The target is a HigA2-like helix-turn-helix domain-containing protein from Xanthomonadaceae.

Target sequence: MKTQNIYALFSSDPAEFNKQALKGKLGITLIQLIRANGWNQSAASEHLKVAQPRVSDLMRGKLDRFSIDALMELMFRAGYMFDYEFGFPDGEHAPPRLEMKLKKAML

Starting nanobody, numbered sequentially along the chain: EVKLVESGGGLVQPGGSLRLSCAASGRILRIIAMGWYRQTPGKQRDLVAGISANGSTNYGDSVKGRFTISRDNTKNTVYLQMNSLKPEDTAVYYCAAVLFTVDDVDPNAYWGQGTQVTVSS

Here is the predicted structure of the unmutated complex.
């Protein structure tokens, strides 16, 4: 109920809401991956091949300075990749299902 | 943890103006929308105005042309300029936000405590 009412904060463009939600999820995931690897900002800069100020922007959640493409590139540089599975579940009215799982890259 | 703090409500005559503000604080990673709802006794909260992360705005039909939402991203603050106020604008105005904290991969909704706006002769 509250989420349905709060949706009206976004214009009549649900694609923009979904884009912003996805960008946030990717940003948090990357921050958590950097923490899980134990990287300080200098180490993250070296592994991600970006300047330390760029790492600082990411860790502070300044995602307006990152595209979704850029965030995914950084996850790949951190040594990760996505498993991707798409399908239609049983049932005439069930929505299609997309499942993405993050895993360590072989290379 | 996340707190939304409203200010600027009060009593004003018909035709008058008020400016509401709402500041968000806490372990916020990204605000994806903020805005204002209002509620009169016995009714559901209705959208007044919203502003999303890309700057897009949305207004309730009854306030279009009279109210303007704006934001200051450096302070995680939104403002509602309320002009040409009418008695039917009398309500409790609630700040609302949809945002990610640094700890959650899903966005959540947060609400302020509300501020009373009364438009009366």
């Amino acid at each position: 109920m509250k989420t349905q009412n709060i949706y009206a904060l976004f214009s009549s463009d649900p694609a923009e809401f979904n884009k912003q939600a996805l960008k946030g999820k990717l940003g948090i995931t990357l921050i958590q991956l950097i923490r899980a690897n134990g990287w300080n900002q200098s180490a993250a800069s070296e592994h991600l091949k970006v300047a330390q100020p760029r790492v600082s922007d990411l860790m502070r959640g300044k995602l307006d300075r990152f595209s979704i493409d850029a965030l995914m590139e950084l996850m790949f540089r951190a040594g990760y990749m996505f498993d991707y599975e798409f399908g239609f579940p049983d049932g005439e009215h069930a929505p299609p299902r997309l499942e993405m799982k993050l895993k360590k890259a072989m290379l | 943890e996340v707190k939304l703090v409203e200010s600027g409500g009060g009593l004003v005559q018909p035709g008058g103006s008020l400016r509401l503000s709402c500041a968000a604080s806490g372990r916020i990673l990204r605000i994806i929308a903020m805005g204002w709802y209002r509620q009169t006794p016995g009714k559901q909260r209705d959208l007044v105005a919203g502003i999303s992360a890309n700057g897009s705005t949305n207004y309730g039909d009854s306030v279009k042309g009279r109210f303007t939402i704006s934001r200051d991203n450096t302070k995680n603050t939104v403002y509602l300029q309320m002009n040409s106020l009418k008695p039917e604008d009398t309500a409790v105005y609630y700040c609302a936000a949809v945002l990610f904290t640094v700890d959650d991969v899903d966005p959540n909704a947060y609400w302020g405590q509300g501020t009373q706006v009364t438009v009366s002769s």

Every structure and effect described here is predicted; none comes from a measurement.

## Design 1: I51T/S56V

With I51T/S56V in CDR2, the nanobody is predicted to bind about as well as before. Position 51 only grazes target L9, whether it holds isoleucine or threonine. Valine at 56 rests against target S11, which the serine hardly reaches, but the pair brings no net gain. The starting nanobody remains the parent sequence, the one on which further substitutions are made.

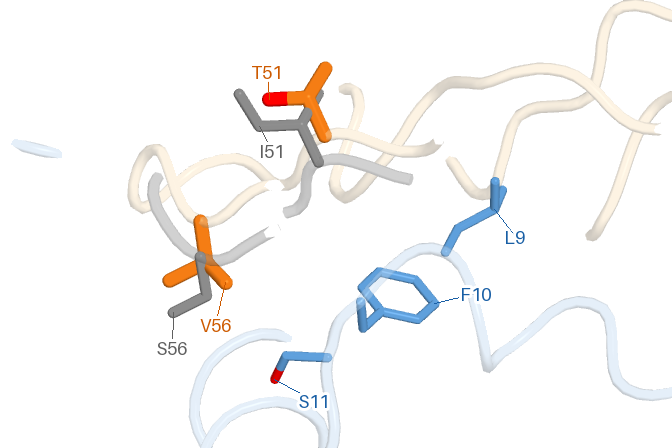
I51T and S56V near target L9, F10 and S11, with old side chains in gray, new ones in orange and target residues in blue. These views use one predicted model apiece and draw its polar contacts as dashes; the description keeps to bonds found in a majority of the models.

## Design 2: N54G

N54G is predicted to bind better and becomes the parent sequence. The CDR2 asparagine lies against target E16 and hydrogen-bonds to it, whereas glycine only brushes target E16 and Q20. Lost contacts do not by themselves explain a gain. Glycine allows backbone angles that are difficult for other residues, so it may let the loop settle more comfortably beside the target helix.

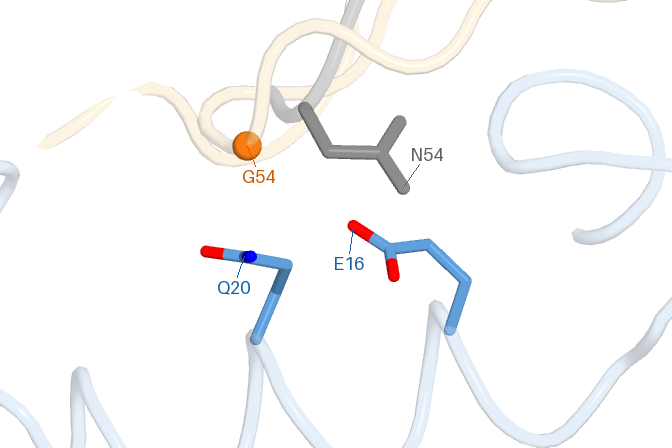
N54G beside target E16 and Q20.

## Design 3: S52R/V105Y

S52R/V105Y leaves predicted binding essentially unchanged. In CDR2, S52 touches target F10 and hydrogen-bonds to E16; arginine keeps the F10 contact but bonds instead to target S12 and the backbone of L9. In CDR3, tyrosine at 105 retains the valine's contact with target I28 and extends to Q32. With other packing both gained and lost nearby, the exchange appears roughly even, and neither substitution is kept.

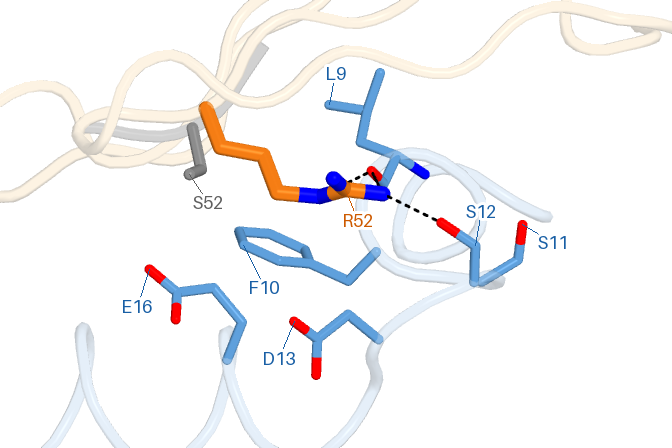
S52R among target L9, F10, S12 and E16.

## Design 4: S52T/P107E

The S52T/P107E design is predicted to bind much like the parent sequence, which stays in place. Threonine at 52 still meets target F10 but gives up the hydrogen bond to E16. Glutamate at 107 in CDR3 forms a salt bridge with target K25, which the proline scarcely touches. Binder R30 also loses its bond to the backbone of target G61, so the new charge pair may simply offset the losses.

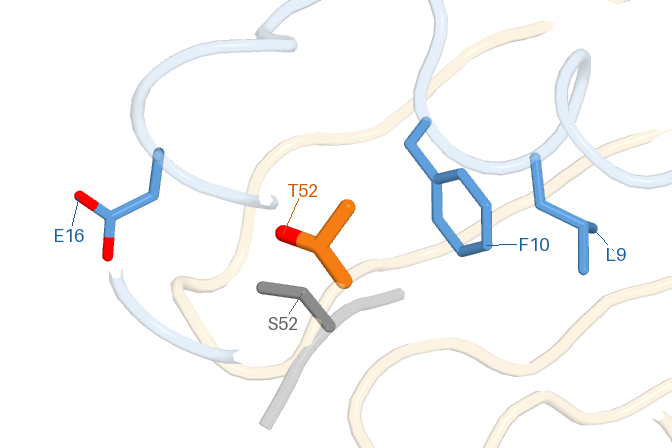
S52T with target L9, F10 and E16.

## Design 5: V105D

V105D makes no appreciable difference to predicted binding and is not retained. The valine's nonpolar contact with target I28 gives way to a hydrogen bond from the binder backbone to target K25. Since position 105 accepts aspartate here and tyrosine in design 3, its side chain seems to matter little.

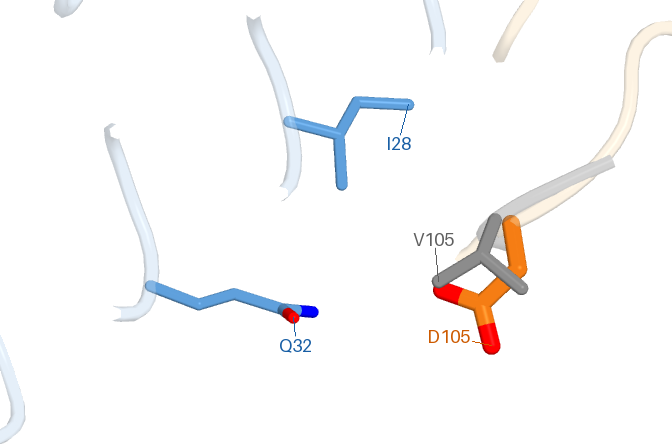
V105D near target I28 and Q32.

## Design 6: G35M/D106Y

G35M/D106Y is predicted to bind far worse and is discarded. In the parent sequence, G35 of CDR1 lies just within reach of target L9, and D106 of CDR3 forms a salt bridge with target K25. The variant cannot be placed reliably on the target, so its contacts are unknown. Methionine may crowd the space by L9, and tyrosine lacks the charge to pair with lysine; either or both could be responsible.

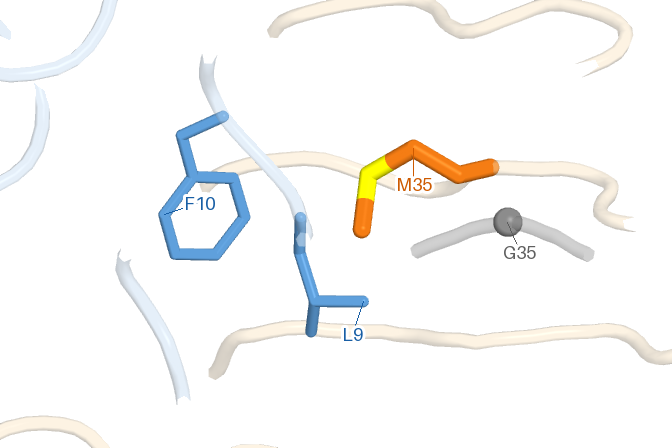
G35M next to target L9 and F10.

## Design 7: G35R/G54E

With G35R/G54E, the nanobody is predicted to bind much worse, and the parent sequence keeps both glycines. No dependable bound arrangement emerges. Arginine brings bulk and charge to a position near the nonpolar target L9, while glutamate at 54 could be repelled by target E16. Two poor results now involve enlarging binder G35, which suggests limited room, although neither isolates that substitution.

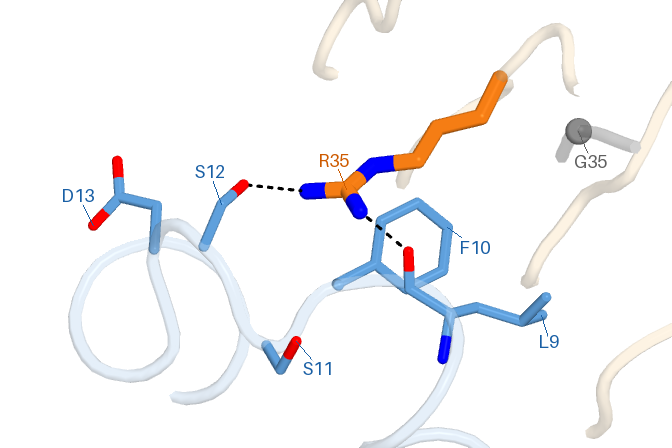
G35R with the target stretch from L9 to D13.

## Design 8: I32T

I32T is predicted to bind worse, so isoleucine stays. This CDR1 residue nestles against target F10, Q20 and A21, whereas threonine holds no lasting contact with the target. Both side chains branch at the beta carbon, but threonine is shorter and carries a hydroxyl, probably a poor match for the aromatic ring and methyl group that the target offers here.

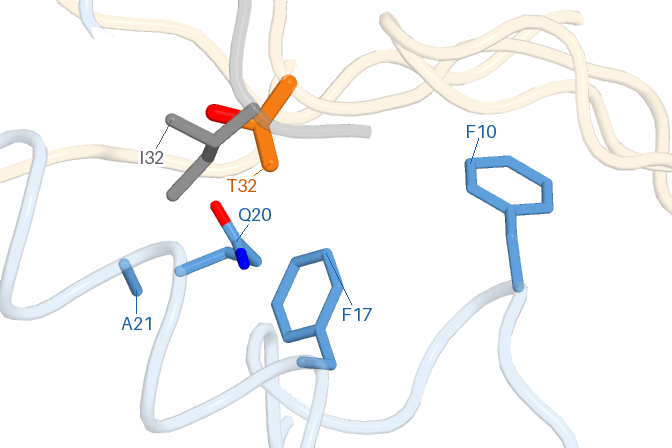
I32T among target F10, F17, Q20 and A21.

## Design 9: S56Y

The single substitution S56Y is predicted to bind far worse and is dropped. The serine only skims target F10 and E16, and with tyrosine the complex has no trustworthy model. Valine is tolerated here in design 1, so the size of the ring is a likelier cause than the loss of serine. A position that makes little contact does not necessarily have room to spare.

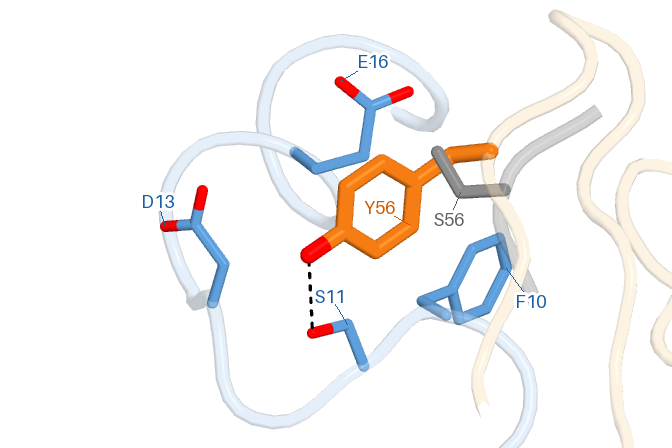
S56Y near target F10, S11, D13 and E16.

## Design 10: F100I

Carrying F100I, the nanobody is predicted to bind much worse, and the parent sequence is unchanged. F100 of CDR3 lies along a target helix at A21, G24 and K25, where the small alanine and glycine leave a shallow surface suited to a flat ring. The isoleucine variant has no reliable placement. As isoleucine is also hydrophobic, the ring's shape and reach seem to be what count.

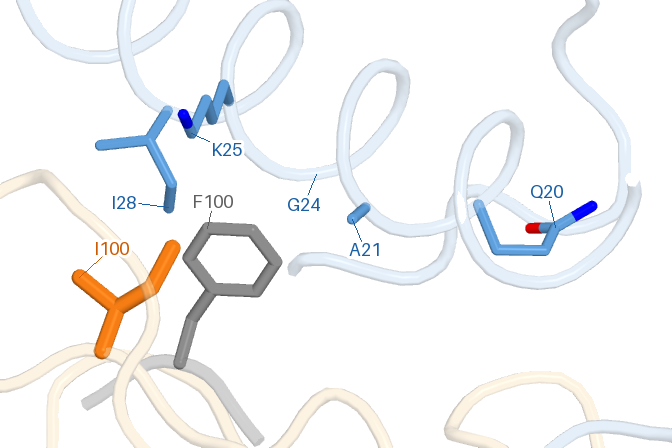
F100I against target A21, G24, K25 and I28.

## Design 11: L29F

L29F is predicted to bind better and is carried forward in the parent sequence. Leucine at this CDR1 position touches target I28, I31 and G61. Phenylalanine preserves those contacts and adds target G27 and L63. The broader side chain probably fills more of the nonpolar patch, where the target's glycines allow a ring to approach the backbone closely.

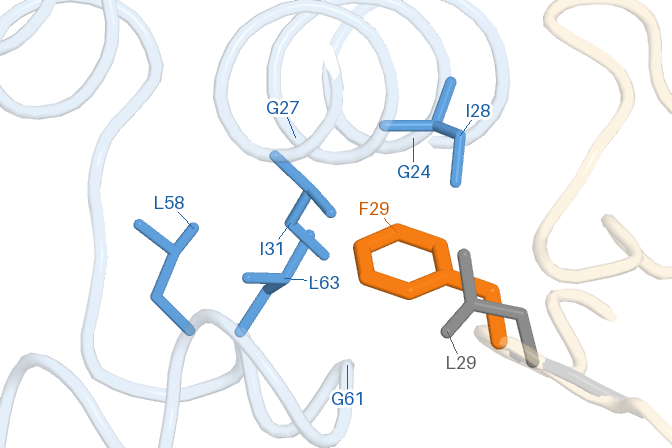
L29F among target G27, I28, I31, G61 and L63.

## Design 12: F100T

F100T is predicted to bind far worse than the new parent sequence and is set aside. The ring that covers target A21, G24 and K25 is replaced by a small polar group, and the variant's position on the target becomes uncertain. Together with F100I, this suggests that a short branched side chain, polar or not, cannot cover this face of the helix.

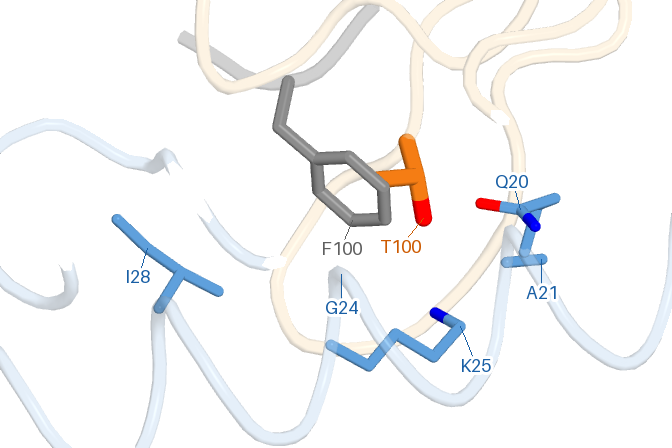
F100T laid onto the parent sequence's pose, with target A21, G24, K25 and I28.

## Design 13: R30Y/V98I

The R30Y/V98I design is predicted to bind better, and both substitutions enter the parent sequence. R30 of CDR1 forms a salt bridge with target D64, bonds to the backbone of G61 and touches L63, but it also sits near the like charge of target K23. Tyrosine gives up those polar interactions, keeps L63, covers target G24 and hydrogen-bonds to Q20.

In CDR3, isoleucine at 98 keeps the valine's contact with target I6 and exchanges F10 for F17. Binder L47, A53 and S56 gain contacts with target L9, Q20 and E16 respectively, while binder F100 loses target A21. Relief of charge repulsion and closer nonpolar packing are both plausible, but the gain cannot be assigned to either substitution alone.

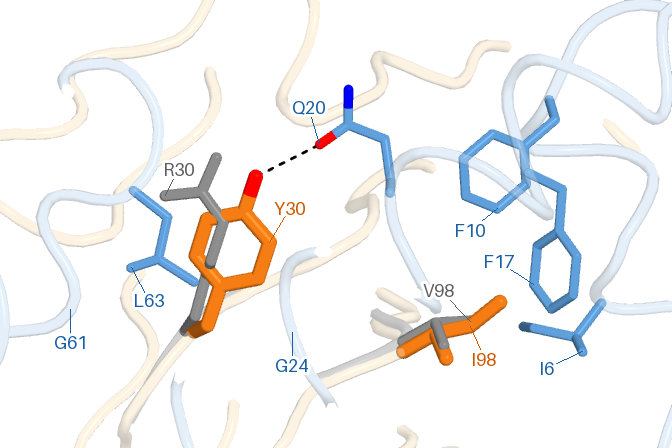
R30Y and V98I with target I6, F10, F17, Q20, G24 and L63.

## Design 14: F29L/I32V

F29L/I32V is predicted to bind worse and is not adopted. Leucine at 29 no longer reaches target G27 and L63, while valine at 32 keeps target F10 and Q20 and trades A21 for F17. Among the shifts elsewhere, binder V102 loses its backbone hydrogen bond to target Q32. Removal of the ring is the likelier cause, since it reverses design 11.

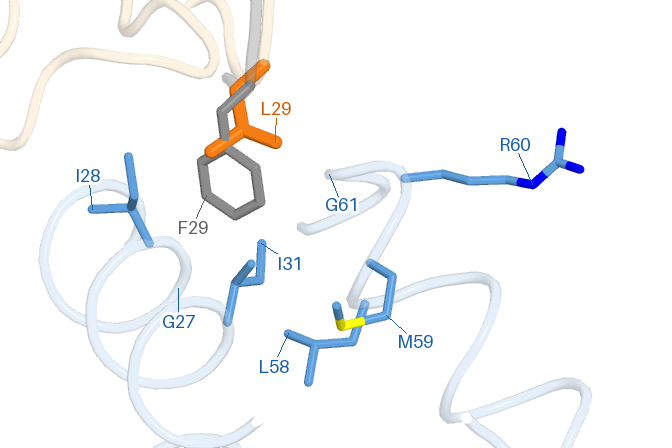
F29L near target G27, I28, I31 and G61.

## Design 15: Y30F

Predicted binding holds steady with Y30F. Removing the hydroxyl removes the hydrogen bond to target Q20, but the ring still lies on target G24 and L63. Packing therefore appears to matter more here than that bond, perhaps because water can satisfy the glutamine just as well. The parent sequence retains tyrosine.

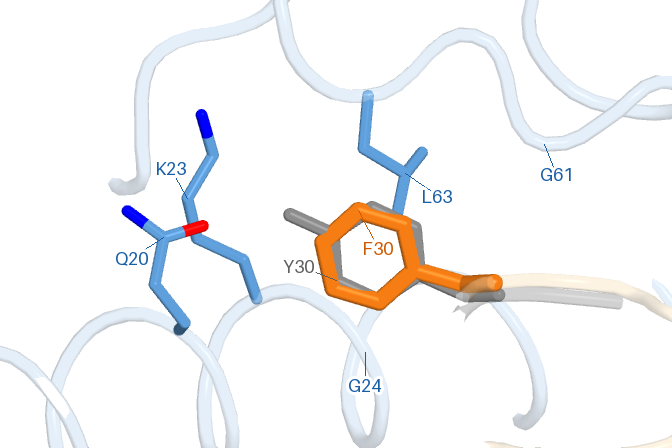
Y30F beside target Q20, K23, G24 and L63.

## Design 16: V102I

V102I is predicted to bind neither better nor worse, and valine is kept. This CDR3 residue hydrogen-bonds through its backbone to target Q32 and R35, and isoleucine does the same. Its extra carbon finds no new partner, as fits a position that engages the target mainly through the main chain.

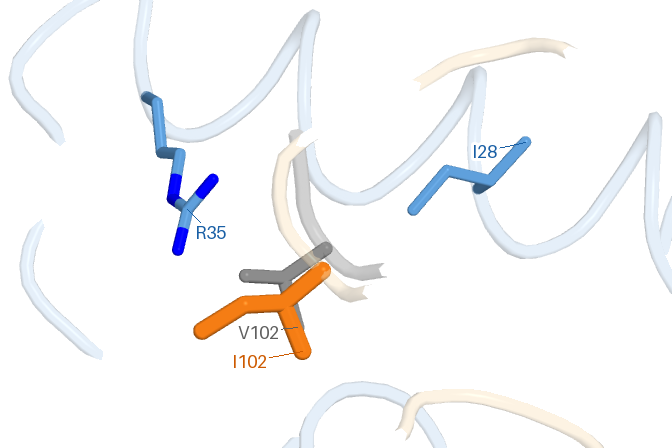
V102I with target I28 and R35.

## Design 17: I32V

On its own, I32V is predicted to bind about as well as the parent sequence, which it does not replace. Valine maintains the contacts with target F10, Q20 and A21 and also meets F17. This supports F29L as the main cause of the loss in design 14. Because valine and threonine are nearly the same size, it also points to polarity as the trouble with I32T.

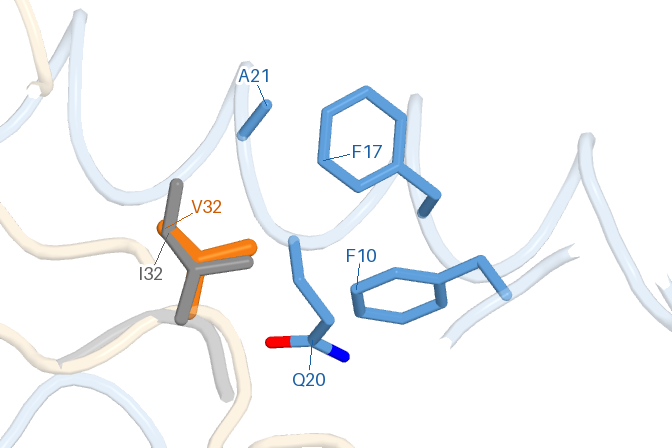
I32V among target F10, F17, Q20 and A21.

## Design 18: I51V

I51V has little effect on predicted binding and is not carried forward. Neither side chain makes a persistent contact with the target in this background, so the conservative shortening probably leaves the binding surface of CDR2 as it is.

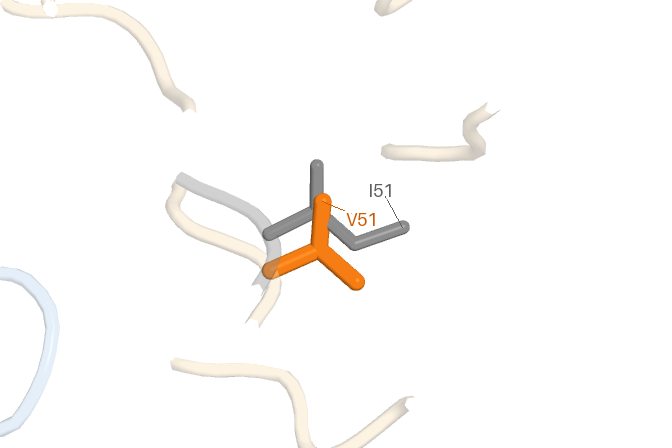
I51V, with no target residue close enough to be drawn.

## Design 19: F29S/G54N

F29S/G54N is predicted to bind far worse, and the parent sequence stands. Serine at 29 touches only target I28, abandoning G27, I31, G61 and L63. Asparagine at 54 regains its hydrogen bond to target E16, but binder S52 loses its own bond to that glutamate, and binder Y30 shifts off target G24. Designs 2 and 11 suggest that both substitutions contribute, in unknown proportions.

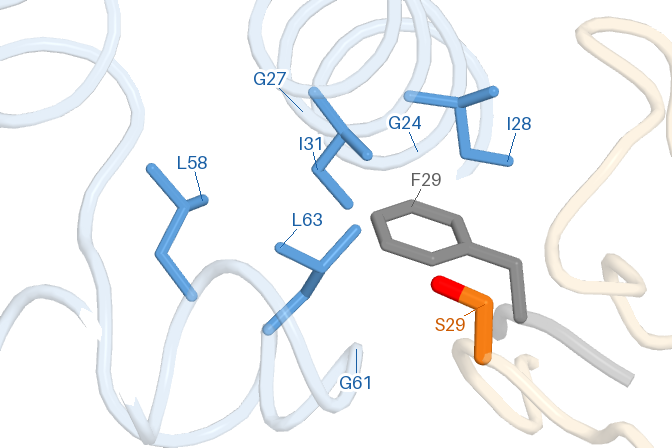
F29S with target G27, I28, I31, G61 and L63.

## What the predictions favor

The best of the series is design 13, which carries L29F/R30Y/N54G/V98I and is predicted to bind far better than the starting nanobody. Its interface is modelled with confidence.

Final sequence: EVKLVESGGGLVQPGGSLRLSCAASGRIFYIIAMGWYRQTPGKQRDLVAGISAGGSTNYGDSVKGRFTISRDNTKNTVYLQMNSLKPEDTAVYYCAAILFTVDDVDPNAYWGQGTQVTVSS

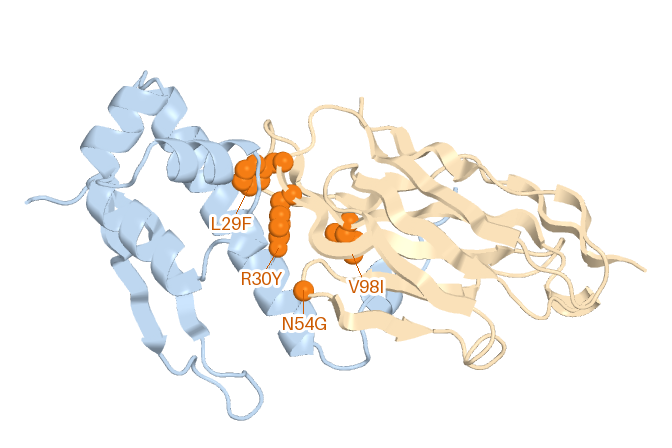
The whole final complex, with the target in pale blue, the binder in pale orange and the side chains that differ from the start as orange spheres.

The predictions favor aromatic rings over the target surface formed by G24, G27, I28, I31 and L63: phenylalanine at binder positions 29 and 100, and tyrosine or phenylalanine at 30. Near target F10, binder position 32 does best with a nonpolar side chain, either isoleucine or valine. Binder I98 meets target I6 and F17, although its benefit is seen only together with Y30. The framework residues Y37, L47 and W111 extend the modelled packing around target I6 and L9.

Near target E16, the predictions favor glycine at binder position 54 and a compact residue at 56. Binder D106 pairs with target K25, and the backbone of binder V102 bonds to target Q32 and R35. The substitutions tried at binder positions 51, 52, 102, 105 and 107 make little net difference, even when they add a hydrogen bond or salt bridge.

The changes to avoid in the binder are smaller side chains at 29 or 100, a polar one at 32 and a bulky ring at 56. Large residues at 35 also look unfavorable, though that evidence comes only from paired substitutions. Across these designs, predicted binding depends more on the fit of nonpolar surfaces than on additional polar contacts.